A nanobody against a Clp protease subunit

The site posed the problem of covering greasy helical side chains while also accommodating a loop with exposed backbone groups, with charged residues close by. It belonged to the ATP-dependent Clp protease proteolytic subunit from Alphaproteobacteria, and the sequence used may be only one domain of that protein. The complexes described here were modelled, and all binding outcomes were predictions drawn from them rather than measurements.

Target sequence: MTLYMKLGGREAIMQAMPHLKARLEQDPCFDVSSFLPEFEHSDDLTEFLIFLAGGAPIYDGKPVSDLLAPICTCNSIYERFVDHLVAVIFNGAPAPGDEADLRDLMDRLRPHVLARKPVARARDYSIQPEAVCI

Starting nanobody sequence: QVQLVESGGGLVQAGGSLRLSCVVSGSIFEFYTMGWYRQAPGKQRELVAAIDFLGGTEYVDSVKGRFTISKDNAKKTVYLQMNSLKPEDTADYFCNLKEVAPGNDEVWGQGTQVTVSS

Here is the predicted structure of the unmutated complex.
Amino acid sequence: MTLYMKLGGREAIMQAMPHLKARLEQDPCFDVSSFLPEFEHSDDLTEFLIFLAGGAPIYDGKPVSDLLAPICTCNSIYERFVDHLVAVIFNGAPAPGDEADLRDLMDRLRPHVLARKPVARARDYSIQPEAVCI
Amino acid sequence: QVQLVESGGGLVQAGGSLRLSCVVSGSIFEFYTMGWYRQAPGKQRELVAAIDFLGGTEYVDSVKGRFTISKDNAKKTVYLQMNSLKPEDTADYFCNLKEVAPGNDEVWGQGTQVTVSS
Repeated sequence: MTLYMKLGGREAIMQAMPHLKARLEQDPCFDVSSFLPEFEHSDDLTEFLIFLAGGAPIYDGKPVSDLLAPICTCNSIYERFVDHLVAVIFNGAPAPGDEADLRDLMDRLRPHVLARKPVARARDYSIQPEAVCI
Repeated sequence: QVQLVESGGGLVQAGGSLRLSCVVSGSIFEFYTMGWYRQAPGKQRELVAAIDFLGGTEYVDSVKGRFTISKDNAKKTVYLQMNSLKPEDTADYFCNLKEVAPGNDEVWGQGTQVTVSS
């Protein structure tokens, strides 16, 4: 059984996106201008998540770096984004294995998102537990 | 750099079968889709079948139940088993690799001709 089927399919993922947007809007670590165009003018993030979870074998949207690098500017912001995603994507409380599977996929995706960052990789944002990242 | 080498095309009578192979050389990233596309003379190239890194598949309606895409990760090979071939399946068949994660890098094979005689 794919993660896609465990999440409740296309409809469940689509219904989660407004909730993800709302969580990002309420989180001061995220700049509204970094994600609002994607949520208002594109279905690419939805379609990418469907692809990543195994729901559709073809994804023709923007490269994942163009989708997520503007939103997820460093490791700590990436982890915070994943926490928001986990909070909205499951119907009810997730089974422990299902959350772990999603987090593993996002962790394997991380280098492909953050590889396009400026040369500020020497800083380790995990040392600042309450840091506001740009 | 990634290269795709197709084989298995040829001439076959209607109702017959062919198996296309696409061997991948080089390193690919984890988040990919491979597929078979076809192009008849004077027509646009169209998707036939696709398989992603998780083994999920998609087919164009005209081949469902007749064609099967599969992969062998150890051999770095993607297959298209084509059964119950029809003259309208006649086309050049192209293997495609699309890597989703670092960018939309796309690699095409050179193509292999399939001709189905009536």

Residues are numbered sequentially along each chain, not by an antibody convention. At the start, the binder's CDR1 placed Phe29, Glu30 and Phe31 against a helical surface formed by target Leu52, Arg108, Leu109 and His112. CDR2 and framework Leu47 covered target Phe51, Leu52 and the loop residues Pro57 and Ile58. CDR3 reached from target Phe48 and His112 to Tyr59, Asp60 and Gly61 of the loop. Each variant was built on, and compared with, the best design so far, called the incumbent.

T33G, in CDR1, was evaluated first, and the resulting binder was predicted to be far looser than the incumbent. Binder Thr33 had made a hydrogen bond to the backbone of target Pro57. With glycine, no reliable bound arrangement emerged. Removing the side chain took away both a hydroxyl and a small branched shape, and either might have mattered.

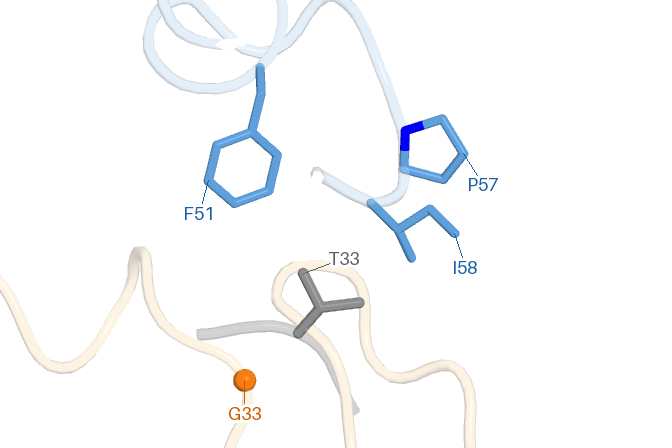
T33G is shown beside target Phe51, Pro57 and Ile58, with the old side chain gray, the new residue orange and the target's residues blue. Each close-up shows one of several predicted models, with close polar atoms joined by dashes; the text goes by what most predictions agree on, which may be fewer bonds.

The V100R variant, altered in CDR3, was predicted to bind much less strongly than the incumbent. Binder Val100 had rested against the rings of target Phe48, Phe51 and Tyr59, whereas the arginine variant could not be placed with confidence. A long, charged side chain was probably ill suited to this aromatic pocket.

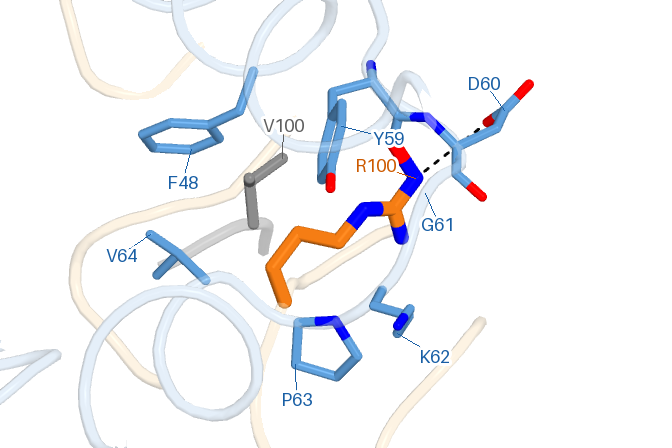
V100R is shown with target Phe48 and the stretch from Tyr59 to Val64.

E58I, in CDR2, left the binder's predicted hold on the target tighter. The glutamate had lain against target Pro57; isoleucine kept that contact and also reached the target's own Ile58. Hydrocarbon in place of a carboxylate plausibly made a better cover for these nonpolar loop residues. This variant became the incumbent.

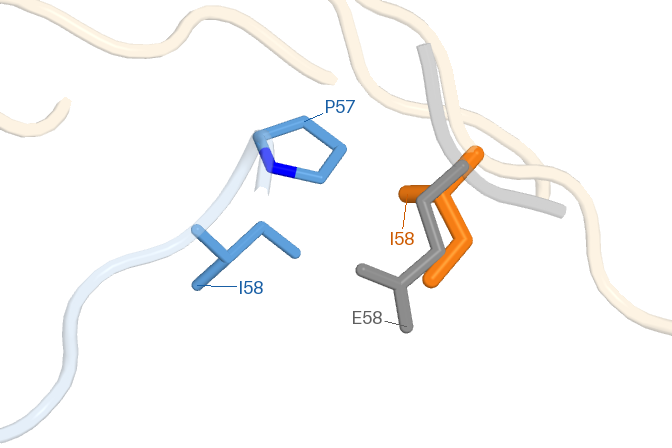
E58I is shown with target Pro57 and Ile58.

For Y32S, in CDR1, the computed verdict on binding was steady. Binder Tyr32 had only grazed target Phe51, and serine made no lasting contact, while binder Ala101 picked up a contact with target Val64. The ring appeared dispensable in this setting, but the incumbent stayed as it was.

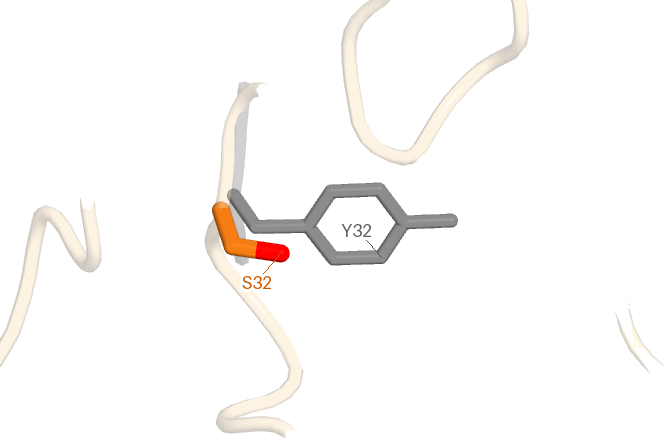
Y32S is shown with no target residue near enough to be drawn.

G56Q/A101V paired replacements in CDR2 and CDR3, and gave a binder predicted to be tighter than the incumbent. Binder Gly56 had scarcely met target Pro57, whereas glutamine settled against target Gly54. Binder Ala101 had contacted target His112, and valine extended this to Phe48, Val64 and Leu109. Fuller occupation of that hydrophobic hollow was an attractive explanation, but neither replacement was tested alone, so the credit could not be divided. Both were carried forward.

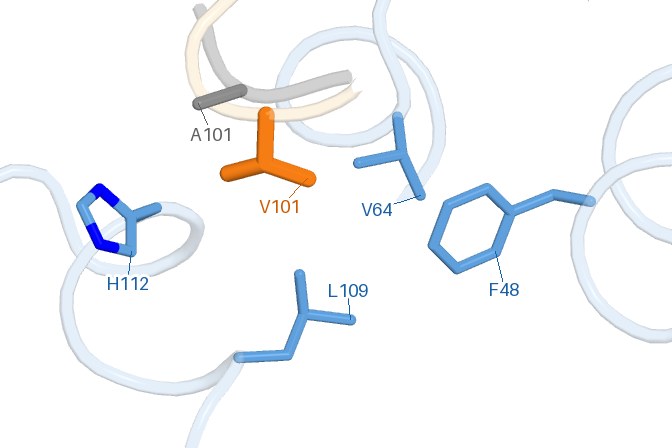
A101V is shown with target Phe48, Val64, Leu109 and His112.

The V100K variant was expected to bind far more weakly than the incumbent. Lysine stayed against target Tyr59, and its backbone formed a hydrogen bond with that of target Val64, but valine's contacts with Phe48 and Phe51 were gone. As with arginine, a long cation seemed a poor substitute for compact hydrocarbon among these rings.

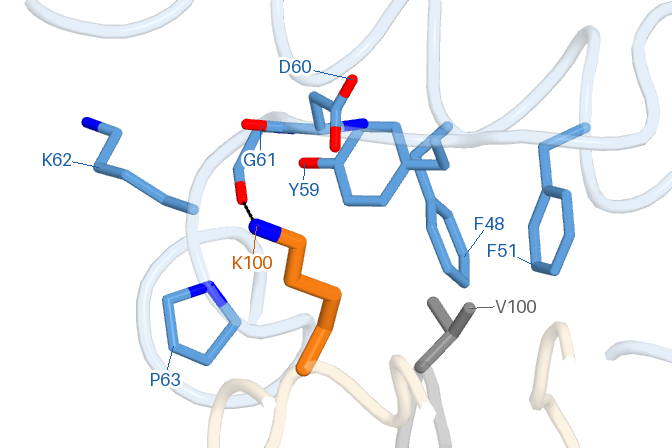
V100K is shown with target Phe48, Phe51 and the stretch from Tyr59 to Pro63.

N104R, in CDR3, left the modelled hold about as it was. Binder Asn104 had made a hydrogen bond to the backbone of target Gly61, while arginine found no consistent partner. That bond apparently contributed little on balance, perhaps because water could take its place. Asparagine was retained.

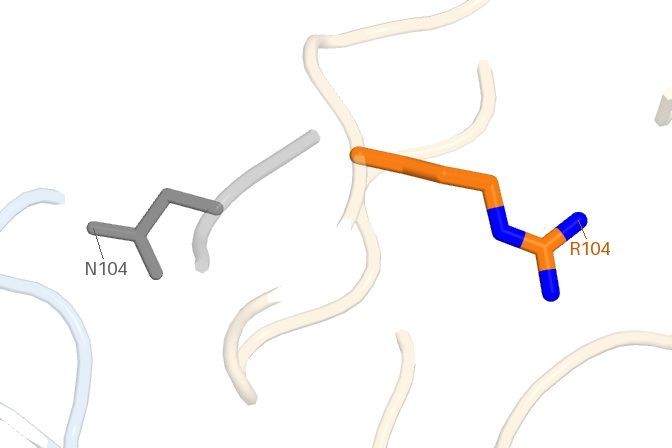
N104R is shown with the old binder laid onto the new pose and no target residue close enough to be drawn.

With T33I, predicted binding was essentially unchanged. Isoleucine gave up the hydrogen bond to target Pro57 and instead nestled against Phe51, Pro57 and Ile58. Binder Asp52 gained contact with target Phe51, and binder Asn104 with target Tyr59, but binder Leu47 and Ala50 came away from target Ile58. Nonpolar contact from a side chain branched at the β-carbon, as threonine is, seemed able to offset the lost bond. The replacement was not adopted.

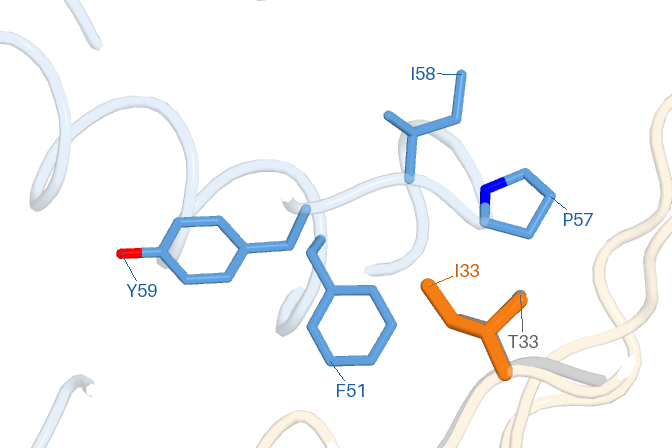
T33I is shown with target Phe51, Pro57, Ile58 and Tyr59.

A50M, in CDR2, produced a binder computed to be much looser than the incumbent. Alanine had sat against target Ile58, and methionine touched both this residue and Pro57. However, binder Leu47 lost target Ile58, and binder Phe29, across the interface, lost target His112. The extra bulk probably wedged the partners out of register, at a cost greater than the local gain.

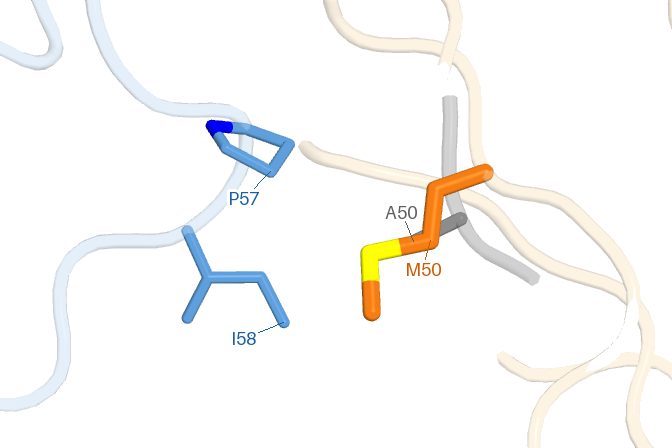
A50M is shown with target Pro57 and Ile58.

The T33L/V101M variant was predicted to bind far less strongly than the incumbent. No dependable complex was obtained, so nothing could be seen to replace Thr33's bond to target Pro57 or Val101's contacts with target Phe48, Val64, Leu109 and His112. Both replacements enlarged a closely surrounded side chain, and this variant alone could not say which was responsible.

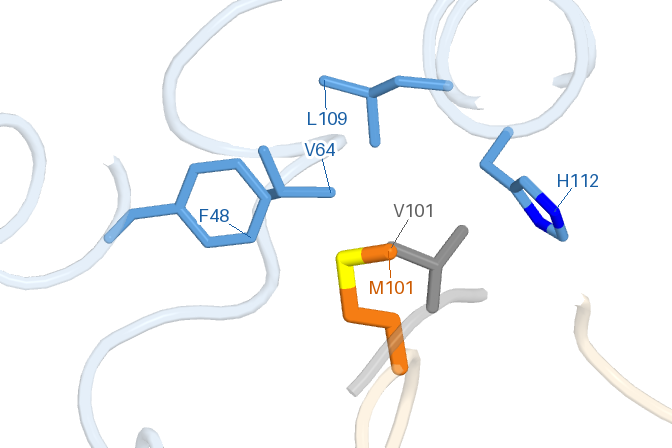
V101M is shown with target Phe48, Val64, Leu109 and His112.

V100F/N104D left the predicted grip much looser. Phenylalanine preserved contact with target Phe51 and Tyr59 but lost Phe48, and aspartate lacked the asparagine's bond to target Gly61. Binder Pro102 also exchanged a backbone hydrogen bond to target Ser65 for simple contact. The ring may have been too large for the pocket, or the new carboxylate unwelcome near target Asp60; the two effects were not separated.

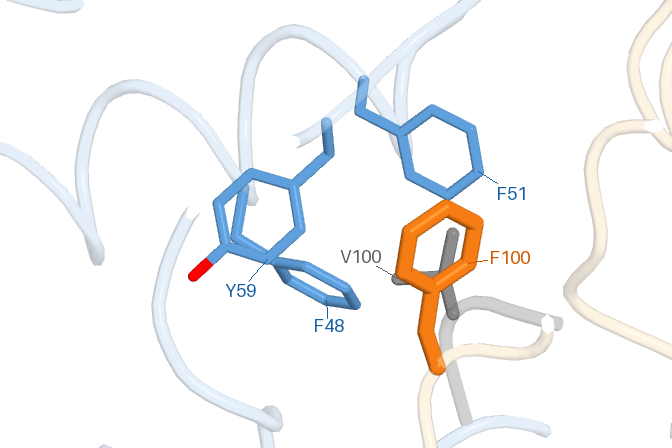
V100F is shown with target Phe48, Phe51 and Tyr59.

For T33L on its own, computed binding worsened sharply. The threonine's bond to target Pro57 again gave way to a complex that could not be modelled reliably. Leucine was thus sufficient to account for the result with T33L/V101M, leaving the effect of methionine unknown. Since its isomer isoleucine had been tolerated, the position of the branch seemed to matter more than size or greasiness.

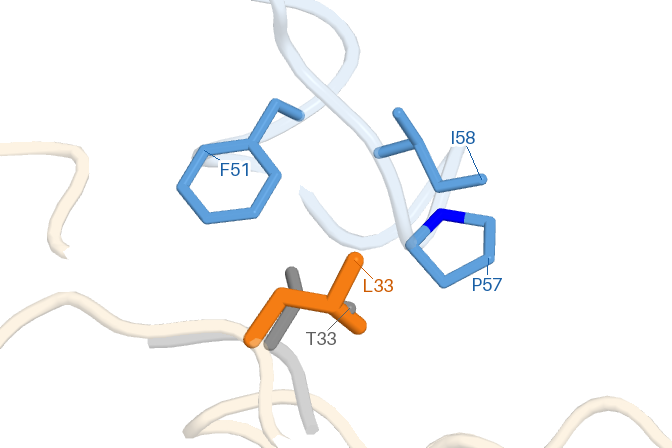
T33L is shown with target Phe51, Pro57 and Ile58.

When T33N was evaluated, the resulting binder was predicted to be looser than the incumbent. Asparagine still made a hydrogen bond to the backbone of target Pro57, so that bond was not enough by itself. Like leucine, asparagine branches one carbon farther out than threonine or isoleucine. Together, the variants suggested a preference for β-branching, with the hydrogen bond perhaps softening the penalty for asparagine.

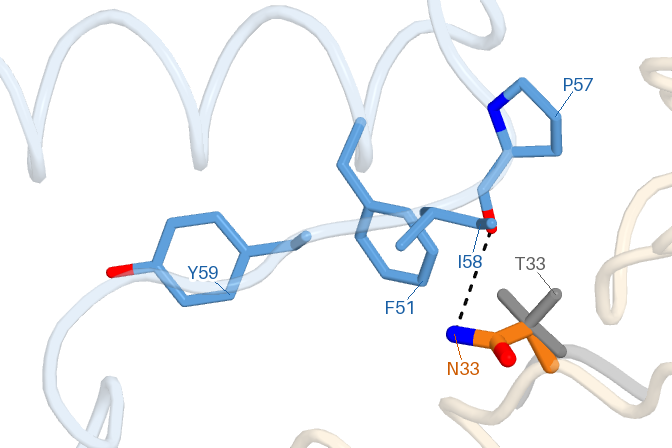
T33N is shown with target Phe51, Pro57, Ile58 and Tyr59.

The G103D variant, altered in CDR3, was expected to bind more strongly than the incumbent. Glycine had brushed target Pro63, and aspartate made only glancing contact with Pro63 and Ser65. Next door, however, binder Asn104 gained a hydrogen bond to the backbone of target Tyr59. The benefit may have been indirect, with the loss of a flexible glycine steadying the binder's loop. The variant became the incumbent.

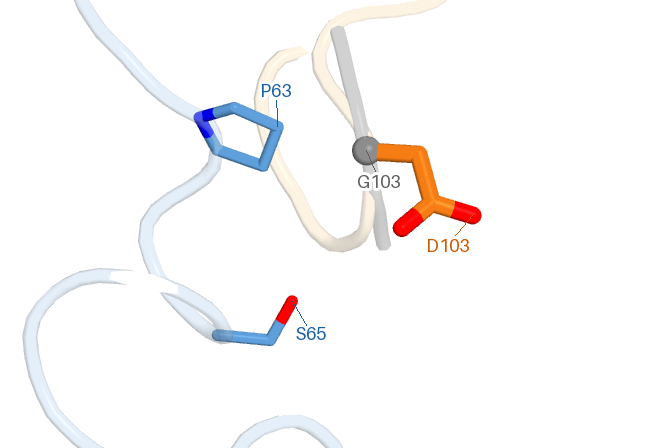
G103D is shown with target Pro63 and Ser65.

L54M, in CDR2, left the predicted hold much the same. Binder Leu54 had skimmed the target from Phe51 to Gly54, whereas methionine made firmer contact with Ala53. Trading a diffuse, light touch for a focused one apparently brought no net benefit, and leucine stayed.

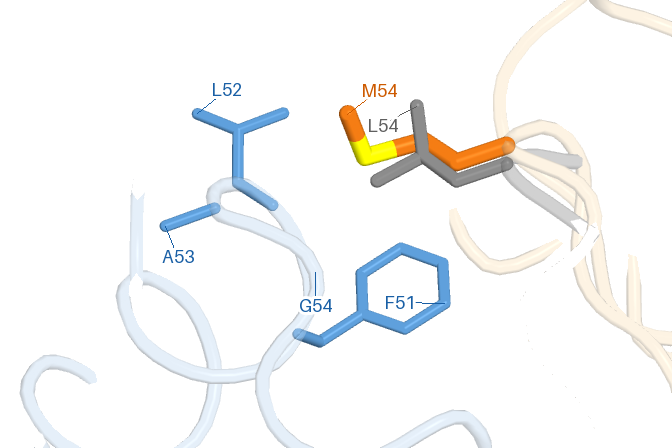
L54M is shown with target Phe51, Leu52, Ala53 and Gly54.

The modelled verdict on D103S was that binding held steady. Serine remained lightly in touch with target Pro63 and lost the aspartate's faint contact with Ser65. The negative charge therefore seemed unnecessary, consistent with the earlier gain having come from replacing glycine. Aspartate remained in the incumbent.

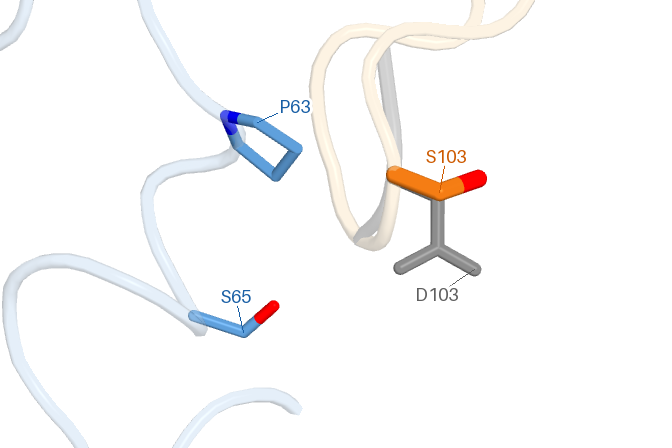
D103S is shown with target Pro63 and Ser65.

L54I gave a binder predicted to be about as tight as the incumbent. Of the leucine's light contacts, isoleucine preserved only the one with target Gly54. With leucine, methionine and isoleucine faring alike, this binder position appeared to be peripheral, and it was left unchanged.

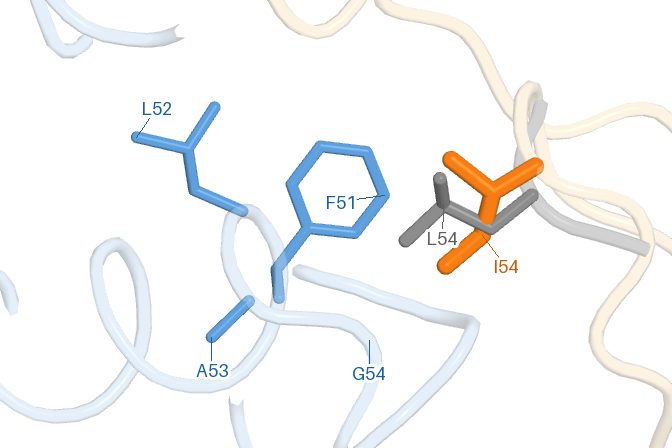
L54I is shown with target Phe51, Leu52, Ala53 and Gly54.

Y32S was assessed again, on an incumbent that had since acquired G56Q/A101V and G103D, and the variant was predicted to bind much less strongly. Locally, it again removed only a marginal contact with target Phe51. This time, though, binder Lys98 lost its hydrogen bond to the backbone of target Tyr59, and binder Val101 parted from target Phe48 and Leu109. The tyrosine may have braced CDR3 in a fit that the earlier design had not depended on. It was retained.

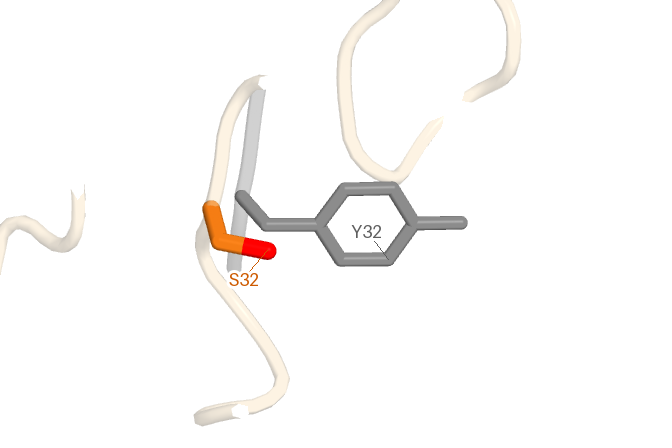
Y32S is shown in the later design, with no target residue near enough to be drawn.

The best design overall was therefore the one carrying G56Q/E58I/A101V/G103D. It was predicted to bind far better than the starting nanobody, and its interface was modelled with confidence.

Final nanobody sequence: QVQLVESGGGLVQAGGSLRLSCVVSGSIFEFYTMGWYRQAPGKQRELVAAIDFLGQTIYVDSVKGRFTISKDNAKKTVYLQMNSLKPEDTADYFCNLKEVVPDNDEVWGQGTQVTVSS

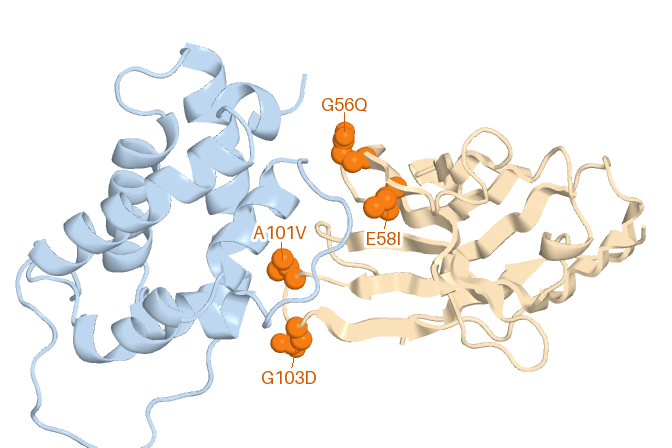
The whole final complex is shown with the target pale blue, the binder pale orange and the side chains that differ from the start as orange spheres.

For this target, the predictions favored compact hydrophobic side chains at the center of the interface. Binder Val100 suited the pocket of target Phe48, Phe51 and Tyr59, and binder Val101, adopted together with Gln56, occupied the hollow beside target Val64, Leu109 and His112. The ridge of target Pro57 and Ile58 was best served by isoleucine at binder position 58, a small alanine at 50, and a β-branched threonine or isoleucine at 33. Binder Phe29, Phe31 and Phe53 supplied further cover, and salt bridges joined binder Glu30 to target Arg108 and binder Lys98 to target Asp60, although none of these was varied.

At the margins, the predictions favored aspartate or serine over glycine at binder position 103 and keeping Tyr32 once the other replacements were in place, while tolerating other aliphatic shapes at 54 and arginine at 104. They argued against long cations at 100, the V100F/N104D pair, methionine's bulk at 50, and glycine, leucine or asparagine at 33.